# Nanobody variants against a Bacillaceae N-acetyltransferase

The target, an N-acetyltransferase from Bacillaceae: MLFAQSEEKIRIEAYTRHDNAMRKVFTRCNFQKEGYLRHSWENDDGTVDNSLIYAIIRKDWEQKTKTPVKIDGVPY

The starting nanobody, numbered sequentially along its chain: QVQLQESGGGLVQAGGSLRLSCAASEHLDSLEATGWFRQAPGKEREFVAAIYRLLDITYYADSVKGRFTISRDNAKRTQYLQMSSLKPEDTAVYYCAANSKINLNLRPGNFAYWGQGTQVTVSS

The two are predicted to dock like this:
Amino acid sequence: MLFAQSEEKIRIEAYTRHDNAMRKVFTRCNFQKEGYLRHSWENDDGTVDNSLIYAIIRKDWEQKTKTPVKIDGVPY
Amino acid sequence: QVQLQESGGGLVQAGGSLRLSCAASEHLDSLEATGWFRQAPGKEREFVAAIYRLLDITYYADSVKGRFTISRDNAKRTQYLQMSSLKPEDTAVYYCAANSKINLNLRPGNFAYWGQGTQVTVSS
């Protein structure tokens, strides 16, 4: 259960490396991609990669809706 | 504000088994990620195992796959690490860790809550 009735959680954030197959799992679970985070993933060998942030909100989980991620069209 | 407390460490012979417990101050459903790290003398804290609640996925370090099993008991607010076929290389302080976020980068800096650690010593 993603959001229990008895908890105050309103949002779950998820981070994965930009090329990880888990992107498909997050999408199937109705998470939405909210950003591409450059040089945010430190590997064990000290090199860096990029990550993605996905999130799902309680409103969308409970109502089976898809609230838009409104990055495009926001100036600056 | 989440408190974690490990127990079950001790001295064991090579080939033996131990079960570590980690009691949490909150219901485990509020912790999307819970896991175990370990630190041997002179080494950095390294990942051992993690369970992700929402994804229903477990991860294990290659060095422990097939020998260790992570699990949760929500009624007891406790996660477990069942360790089998122990080797001297498993000797370390074992730490319980948790996060309310799903961060699949299994580095210590990506876990928000930590226990105090429990010593596991495996003699040859």
């Amino acid at each position: 259960m993603l959001f229990a009735q008895s908890e105050e959680k309103i949002r779950i954030e998820a981070y994965t490396r930009h090329d990880n197959a888990m992107r498909k799992v997050f999408t199937r679970c109705n998470f939405q991609k909210e950003g591409y985070l450059r040089h945010s993933w430190e590997n064990d060998d000290g090199t860096v990669d990029n990550s993605l942030i996905y999130a799902i909100i309680r409103k969308d989980w409970e109502q089976k809706t898809k609230t838009p991620v409104k990055i495009d069209g926001v100036p600056y | 504000q989440v408190q974690l407390q490990e127990s079950g460490g001790g001295l064991v012979q090579a080939g033996g088994s131990l079960r570590l417990s980690c009691a949490a101050s909150e219901h485990l459903d509020s912790l999307e990620a819970t896991g175990w790290f370990r630190q041997a003398p002179g080494k950095e804290r390294e990942f051992v195992a993690a369970i992700y609640r929402l994804l229903d996925i477990t991860y294990y370090a290659d060095s422990v796959k097939g020998r260790f099993t992570i699990s949760r008991d929500n009624a007891k607010r406790t996660q477990y690490l069942q360790m089998s076929s122990l080797k001297p290389e498993d000797t370390a302080v074992y730490y319980c860790a948790a996060n309310s976020k799903i961060n699949l980068n299994l580095r210590p800096g990506n876990f928000a809550y930590w226990g105090q650690g429990t010593q596991v010593t495996v003699s040859s």

All structures and binding effects described here are computed predictions, and none has been measured.

## 1. R53K and N105H

In the starting design, our first reference, CDR2's Arg53 hydrogen-bonds to the target's Met1 and Leu2 backbone, near the like charge of Lys9. CDR3's Asn105 packs on target Trp41 and hydrogen-bonds to the Glu42 backbone.

The variant ranks better and becomes the reference. Lys53 loses arginine's hydrogen bonds, while His105 keeps asparagine's contacts and also packs on Glu42. That packing may help, but either mutation could be responsible.

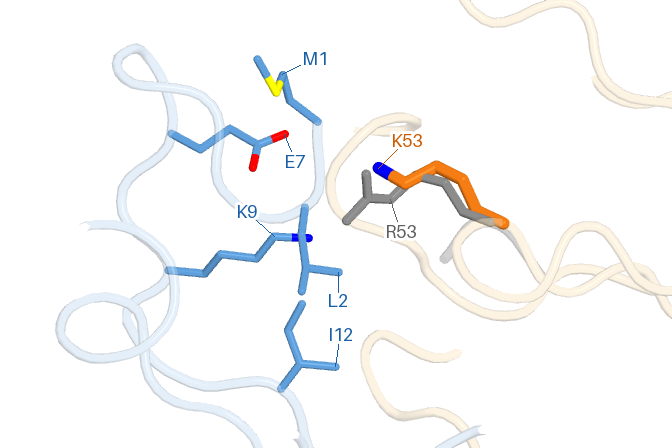
R53K near target Met1, Leu2, Glu7, Lys9 and Ile12, with the old side chain gray, the new orange and the target blue. Only one of the repeated predictions is pictured each time, with dashes for its possible hydrogen bonds; some don't hold up in repeat predictions, and the text doesn't count them.

## 2. L104M and H105V

CDR3's Leu104 pairs its backbone with target Tyr15 and packs on helical Met22 and Phe26; His105 rests against Trp41 and Glu42.

The pair ranks far worse and is dropped. No reliable pose emerges, so we can only suspect that flexible methionine or short, branched valine fits poorly.

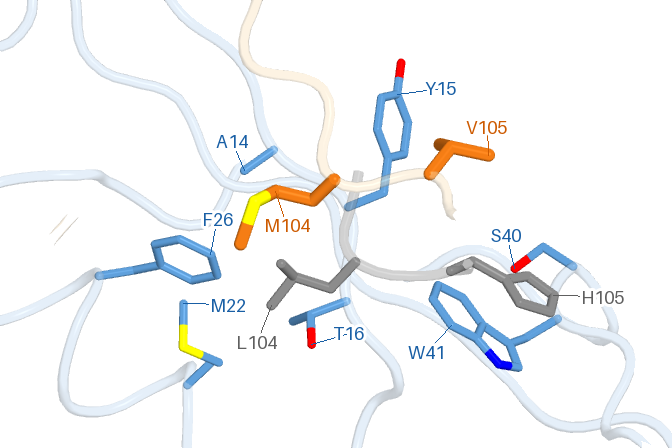
L104M and H105V amid target Tyr15, Met22, Phe26 and Trp41.

## 3. K53M and Y59W

Both positions are in CDR2, where Lys53 sits near target Lys9 and Tyr59 grazes target Met22.

These mutations are predicted to be very harmful and are discarded. Trp59 packs on Met22, but Met53 has no lasting contact, and the binder's Ile102 loses target Ile12. Removing a repulsion should help, so perhaps lysine also complements nearby target Glu7, or tryptophan shifts the binder.

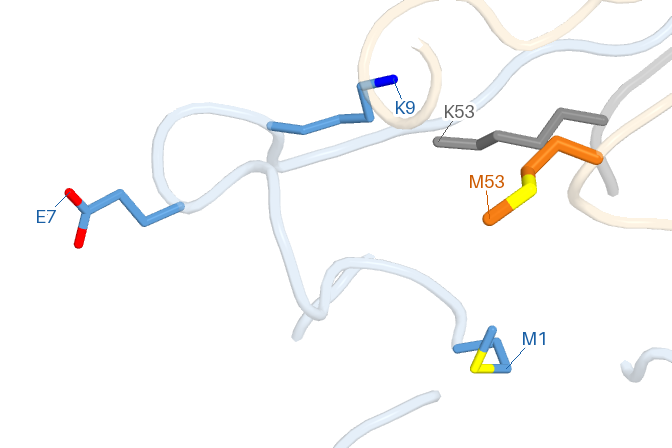
K53M beside target Met1, Glu7 and Lys9.

## 4. E32F and N103R

CDR1's Glu32 forms a salt bridge with target Lys9 and packs on Ile12. CDR3's Asn103 lies against target Tyr15.

The variant ranks much worse, without a dependable pose, and the reference stands. Phenylalanine cannot form the salt bridge, a plausible cost, though the long arginine may also interfere.

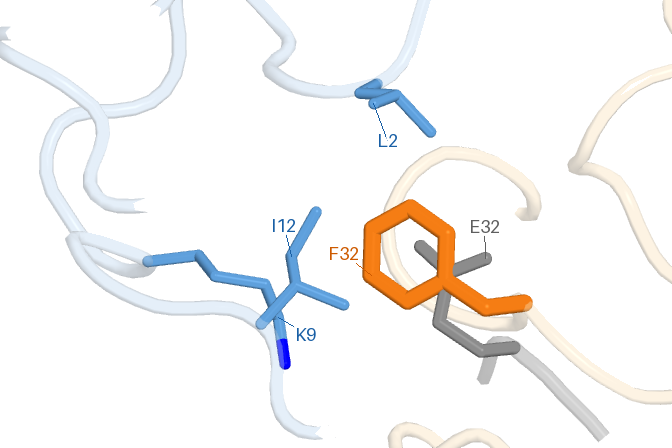
E32F with target Leu2, Lys9 and Ile12.

## 5. I102L and R107V

CDR3's Ile102 pairs its backbone with the target strand at Glu13 and Tyr15, and packs on Ile12, Ala14 and Phe26. Arg107 hydrogen-bonds to the target's Glu42 backbone and forms a salt bridge with Asp44.

The exchange is predicted to be harmless but brings no gain, so it is not kept. Leu102 preserves everything except the Ile12 contact, and Val107 disengages. Arginine's polar contacts seem dispensable, perhaps because water competes for them.

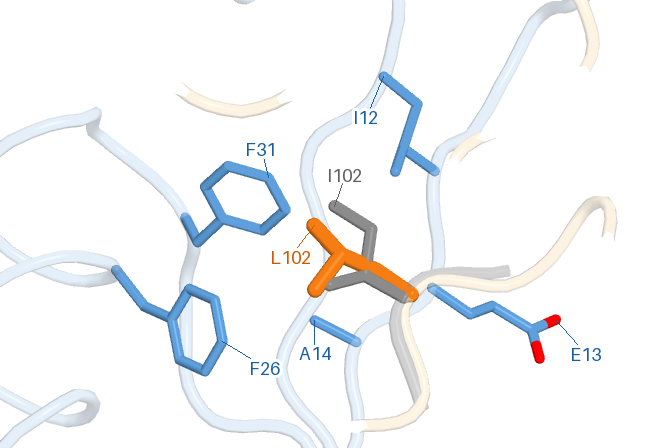
I102L among target Ile12, Glu13, Ala14, Phe26 and Phe31.

## 6. A33V and H105N

CDR1's Ala33 has no persistent target contact, and His105 packs on target Trp41 and Glu42.

The ranking is essentially unchanged, and so is the reference. Val33 stays off the target, while Asn105 recovers its original contacts. This hints that Lys53 mattered more in variant 1, although A33V clouds the comparison.

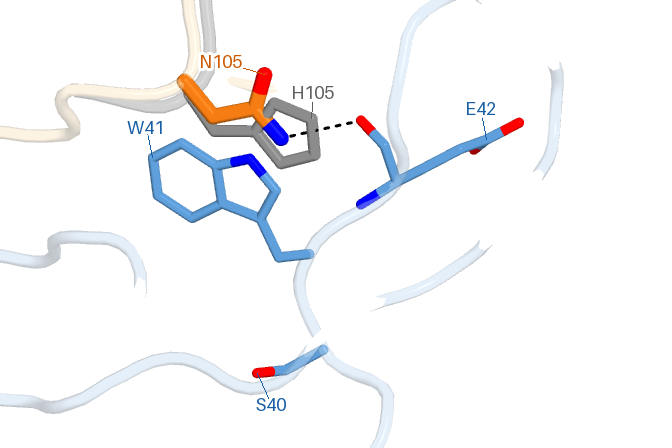
H105N next to target Ser40, Trp41 and Glu42.

## 7. S30D and I102K

CDR1's Ser30 only brushes target Glu7 and Lys9, whereas Ile102 nestles against Ile12, Ala14 and Phe26.

This combination ranks far worse and is set aside. Its pose is uncertain, but burying lysine's charge among nonpolar groups is probably costly, and Asp30 could also repel Glu7.

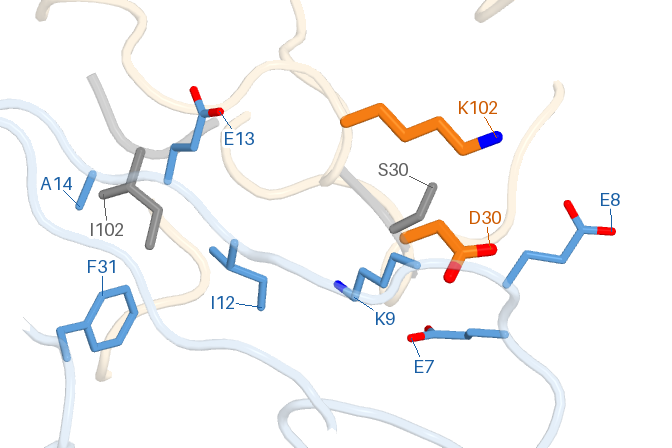
I102K and S30D overlaid on the earlier pose, near target Glu7, Lys9, Ile12, Ala14 and Phe31.

## 8. D29N and D56G

CDR1's Asp29 lies near the like charge of target Glu7. CDR2's Asp56 makes no regular target contact.

Together the mutations are predicted to be helpful, and both enter the reference. Asn29 makes a backbone hydrogen bond to target Lys9, the binder's Ile102 reaches target Phe31, and Gly56 touches nothing steadily. Relief of repulsion is a likely explanation, though glycine might also relax CDR2.

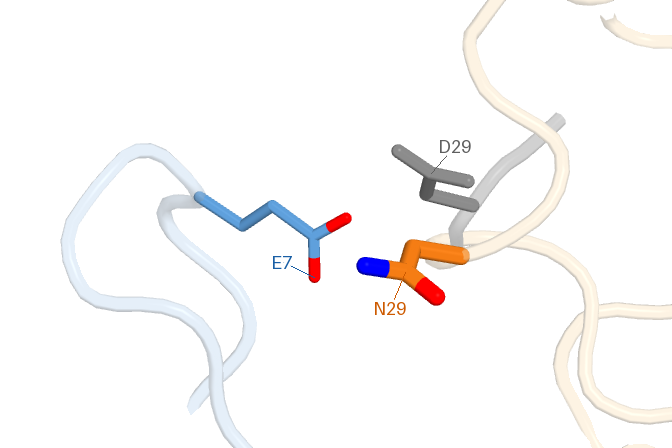
D29N alongside target Glu7.

## 9. Y52L and L54F

In CDR2, Tyr52 has no stable target contact, and Leu54 now packs only on target Phe26.

The variant ranks better and takes over as the reference. Phe54 spreads across target Leu2, Met22, Val25, Phe26, Cys29 and Phe31, while the binder's Ile102 gives up Ile12 and Phe31. The broad ring probably fills this largely helical, hydrophobic patch more completely. Leu52 makes no steady contact but could contribute indirectly.

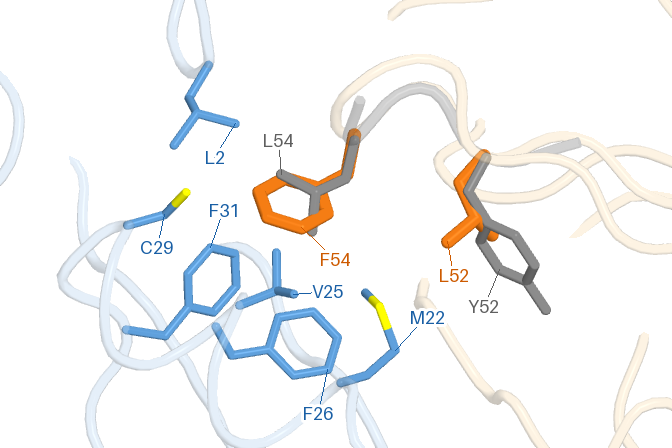
L54F and Y52L with target Leu2, Met22, Val25, Phe26, Cys29 and Phe31.

## 10. Y59F and I102V

Tyr59 skims target Met22, and Ile102 packs on target Ala14 and Phe26.

The result ranks worse, so neither mutation is retained. Phe59 packs on Met22, but Val102, despite intact backbone pairing, no longer reaches Phe26. Removing a methyl group may leave a gap there.

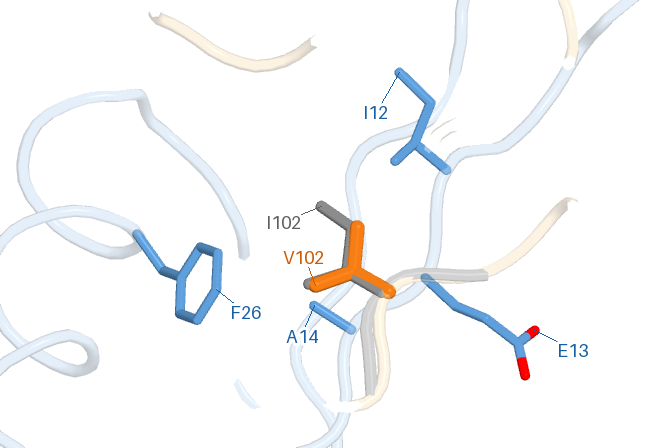
I102V facing target Ile12, Glu13, Ala14 and Phe26.

## 11. Y59W and I102V

Ile102, which touches target Ala14 and Phe26, is shortened again, and Tyr59, at the edge of Met22, is enlarged.

This too is predicted to be harmful and is dropped. Val102 again misses Phe26, and Trp59 gains Met22 as the binder's Phe54 loses it. Valine is the common suspect, though both variants also remove Tyr59.

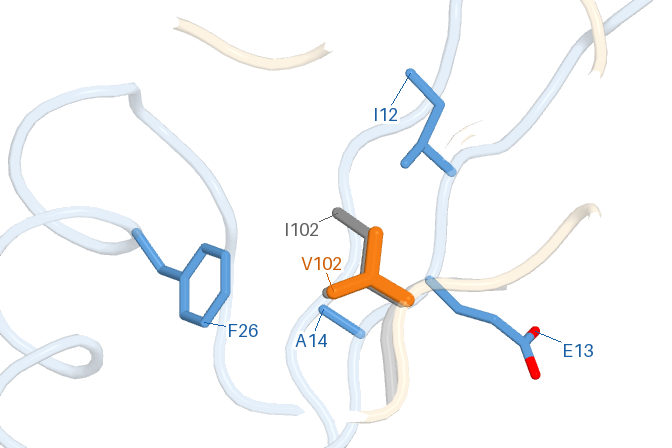
I102V against target Ile12, Glu13, Ala14 and Phe26.

## 12. E32K and K53R

Glu32 pairs with target Lys9, and in the current reference Lys53 forms a salt bridge with target Glu7.

The variant ranks far worse, yields no trustworthy pose and is rejected. Arg53 was compatible with the starting pose, so suspicion falls on Lys32, which would turn attraction to Lys9 into repulsion.

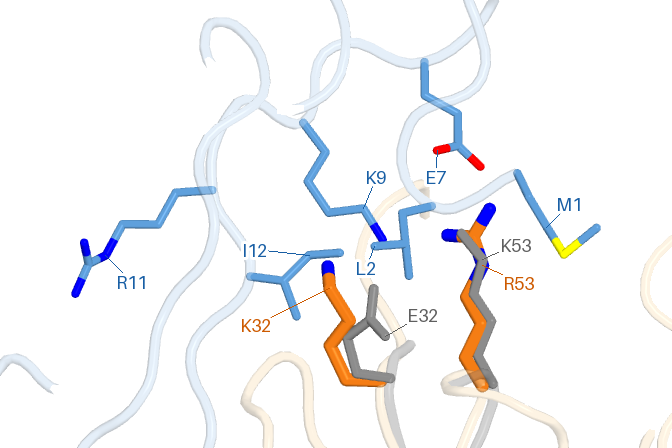
E32K and K53R superposed on the earlier pose, near target Glu7, Lys9, Arg11 and Ile12.

## 13. I57L and R107Q

CDR2's Ile57 packs on target Met22, and Arg107 hydrogen-bonds to the target's Glu42 backbone.

The variant ranks level with the reference, which stays. Leu57 maintains the Met22 contact, as suits a similar aliphatic side chain. Gln107 lets go of the target, again suggesting that arginine adds little.

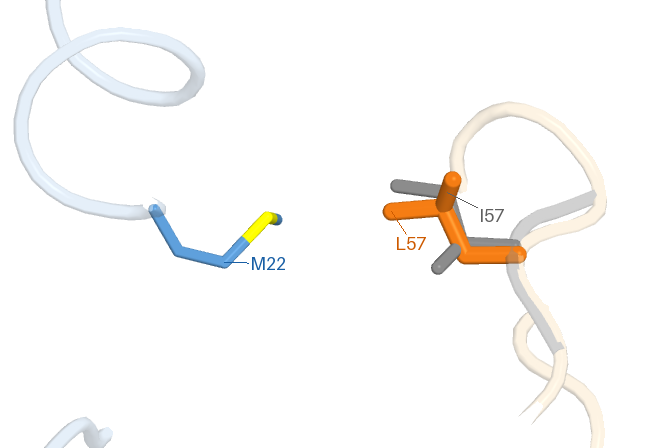
I57L beside target Met22.

## 14. L104W and R107D

Leu104 now packs on target Thr16 as well as Met22 and Phe26, and Arg107 reaches the Glu42 backbone.

A strongly harmful effect is predicted, with no credible pose, and the pair is discarded. Tryptophan may overfill leucine's site, and aspartate may repel target Glu42 and Asp44.

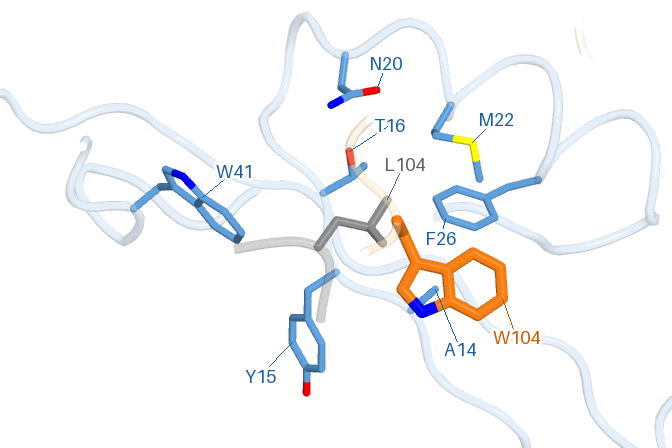
L104W surrounded by target Tyr15, Thr16, Met22, Phe26 and Trp41.

## 15. Y59N and L104V

Tyr59 makes glancing contact with target Met22, while Leu104 bridges the target's strand and helix.

This variant also ranks far below the reference and is not adopted. The model finds no convincing pose. Valine may be too short to span that gap, though losing the tyrosine ring could matter too.

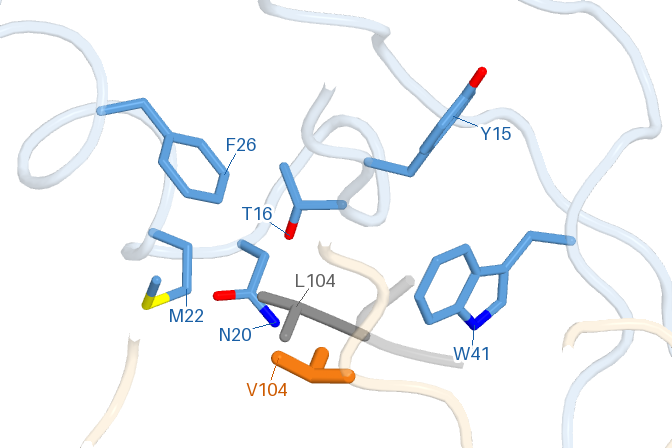
L104V near target Tyr15, Thr16, Met22 and Phe26.

## 16. I102Y and L104M

Ile102 and Leu104 both pair their backbones with the target strand and share target Phe26.

The double mutation ranks much worse and is left behind. Tyr102 and Met104 keep the same partners, so the contacts do not explain the loss. Since variant 2 also carried Met104, precise shape may matter there, although the bulky tyrosine could be responsible here.

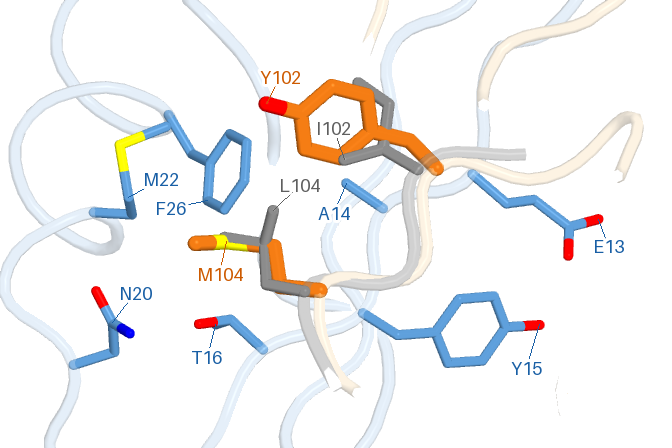
L104M and I102Y with target Glu13, Ala14, Tyr15, Thr16, Met22 and Phe26.

## What this target wants from a binder

The best design is variant 9, carrying D29N, Y52L, R53K, L54F, D56G and N105H. It ranks far better than the start, with a confidently predicted interface.

Final sequence: QVQLQESGGGLVQAGGSLRLSCAASEHLNSLEATGWFRQAPGKEREFVAAILKFLGITYYADSVKGRFTISRDNAKRTQYLQMSSLKPEDTAVYYCAANSKINLHLRPGNFAYWGQGTQVTVSS

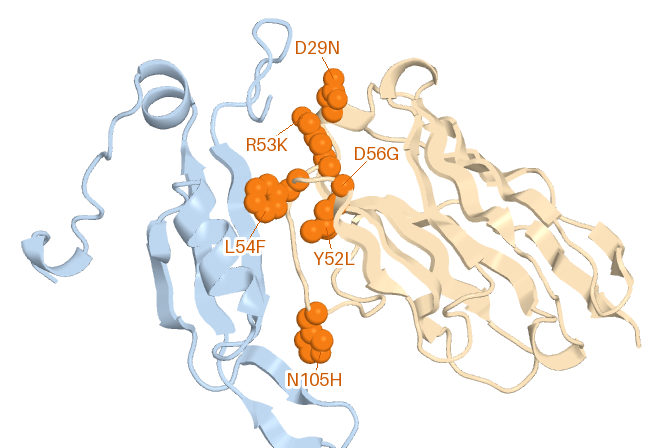
The final complex, with the target pale blue, the binder pale orange and side chains differing from the start as orange spheres.

The predictions favor a CDR3 that pairs its backbone with target Glu13 and Tyr15, with isoleucine or leucine at 102 and leucine at 104 reaching Phe26. Around this core, binder Lys101 pairs with target Glu13, Asn103 packs on Tyr15, and histidine or asparagine at 105 meets Trp41. In CDR2, they favor phenylalanine at 54 on the hydrophobic patch and an aliphatic residue at 57 against target Met22. The preferred charges are Glu32 opposite target Lys9, and Lys53 with a neutral residue 29 near target Glu7.

Position 107 tolerates neutral replacements. Because mutations came in pairs, the warnings are inferences: avoid replacing Leu104 or Glu32, making 102 smaller, aromatic or charged, removing the charge at 53, and placing acids near the target's acidic residues. Every variant that replaces Tyr59 also ranks worse, even those that add packing on target Met22.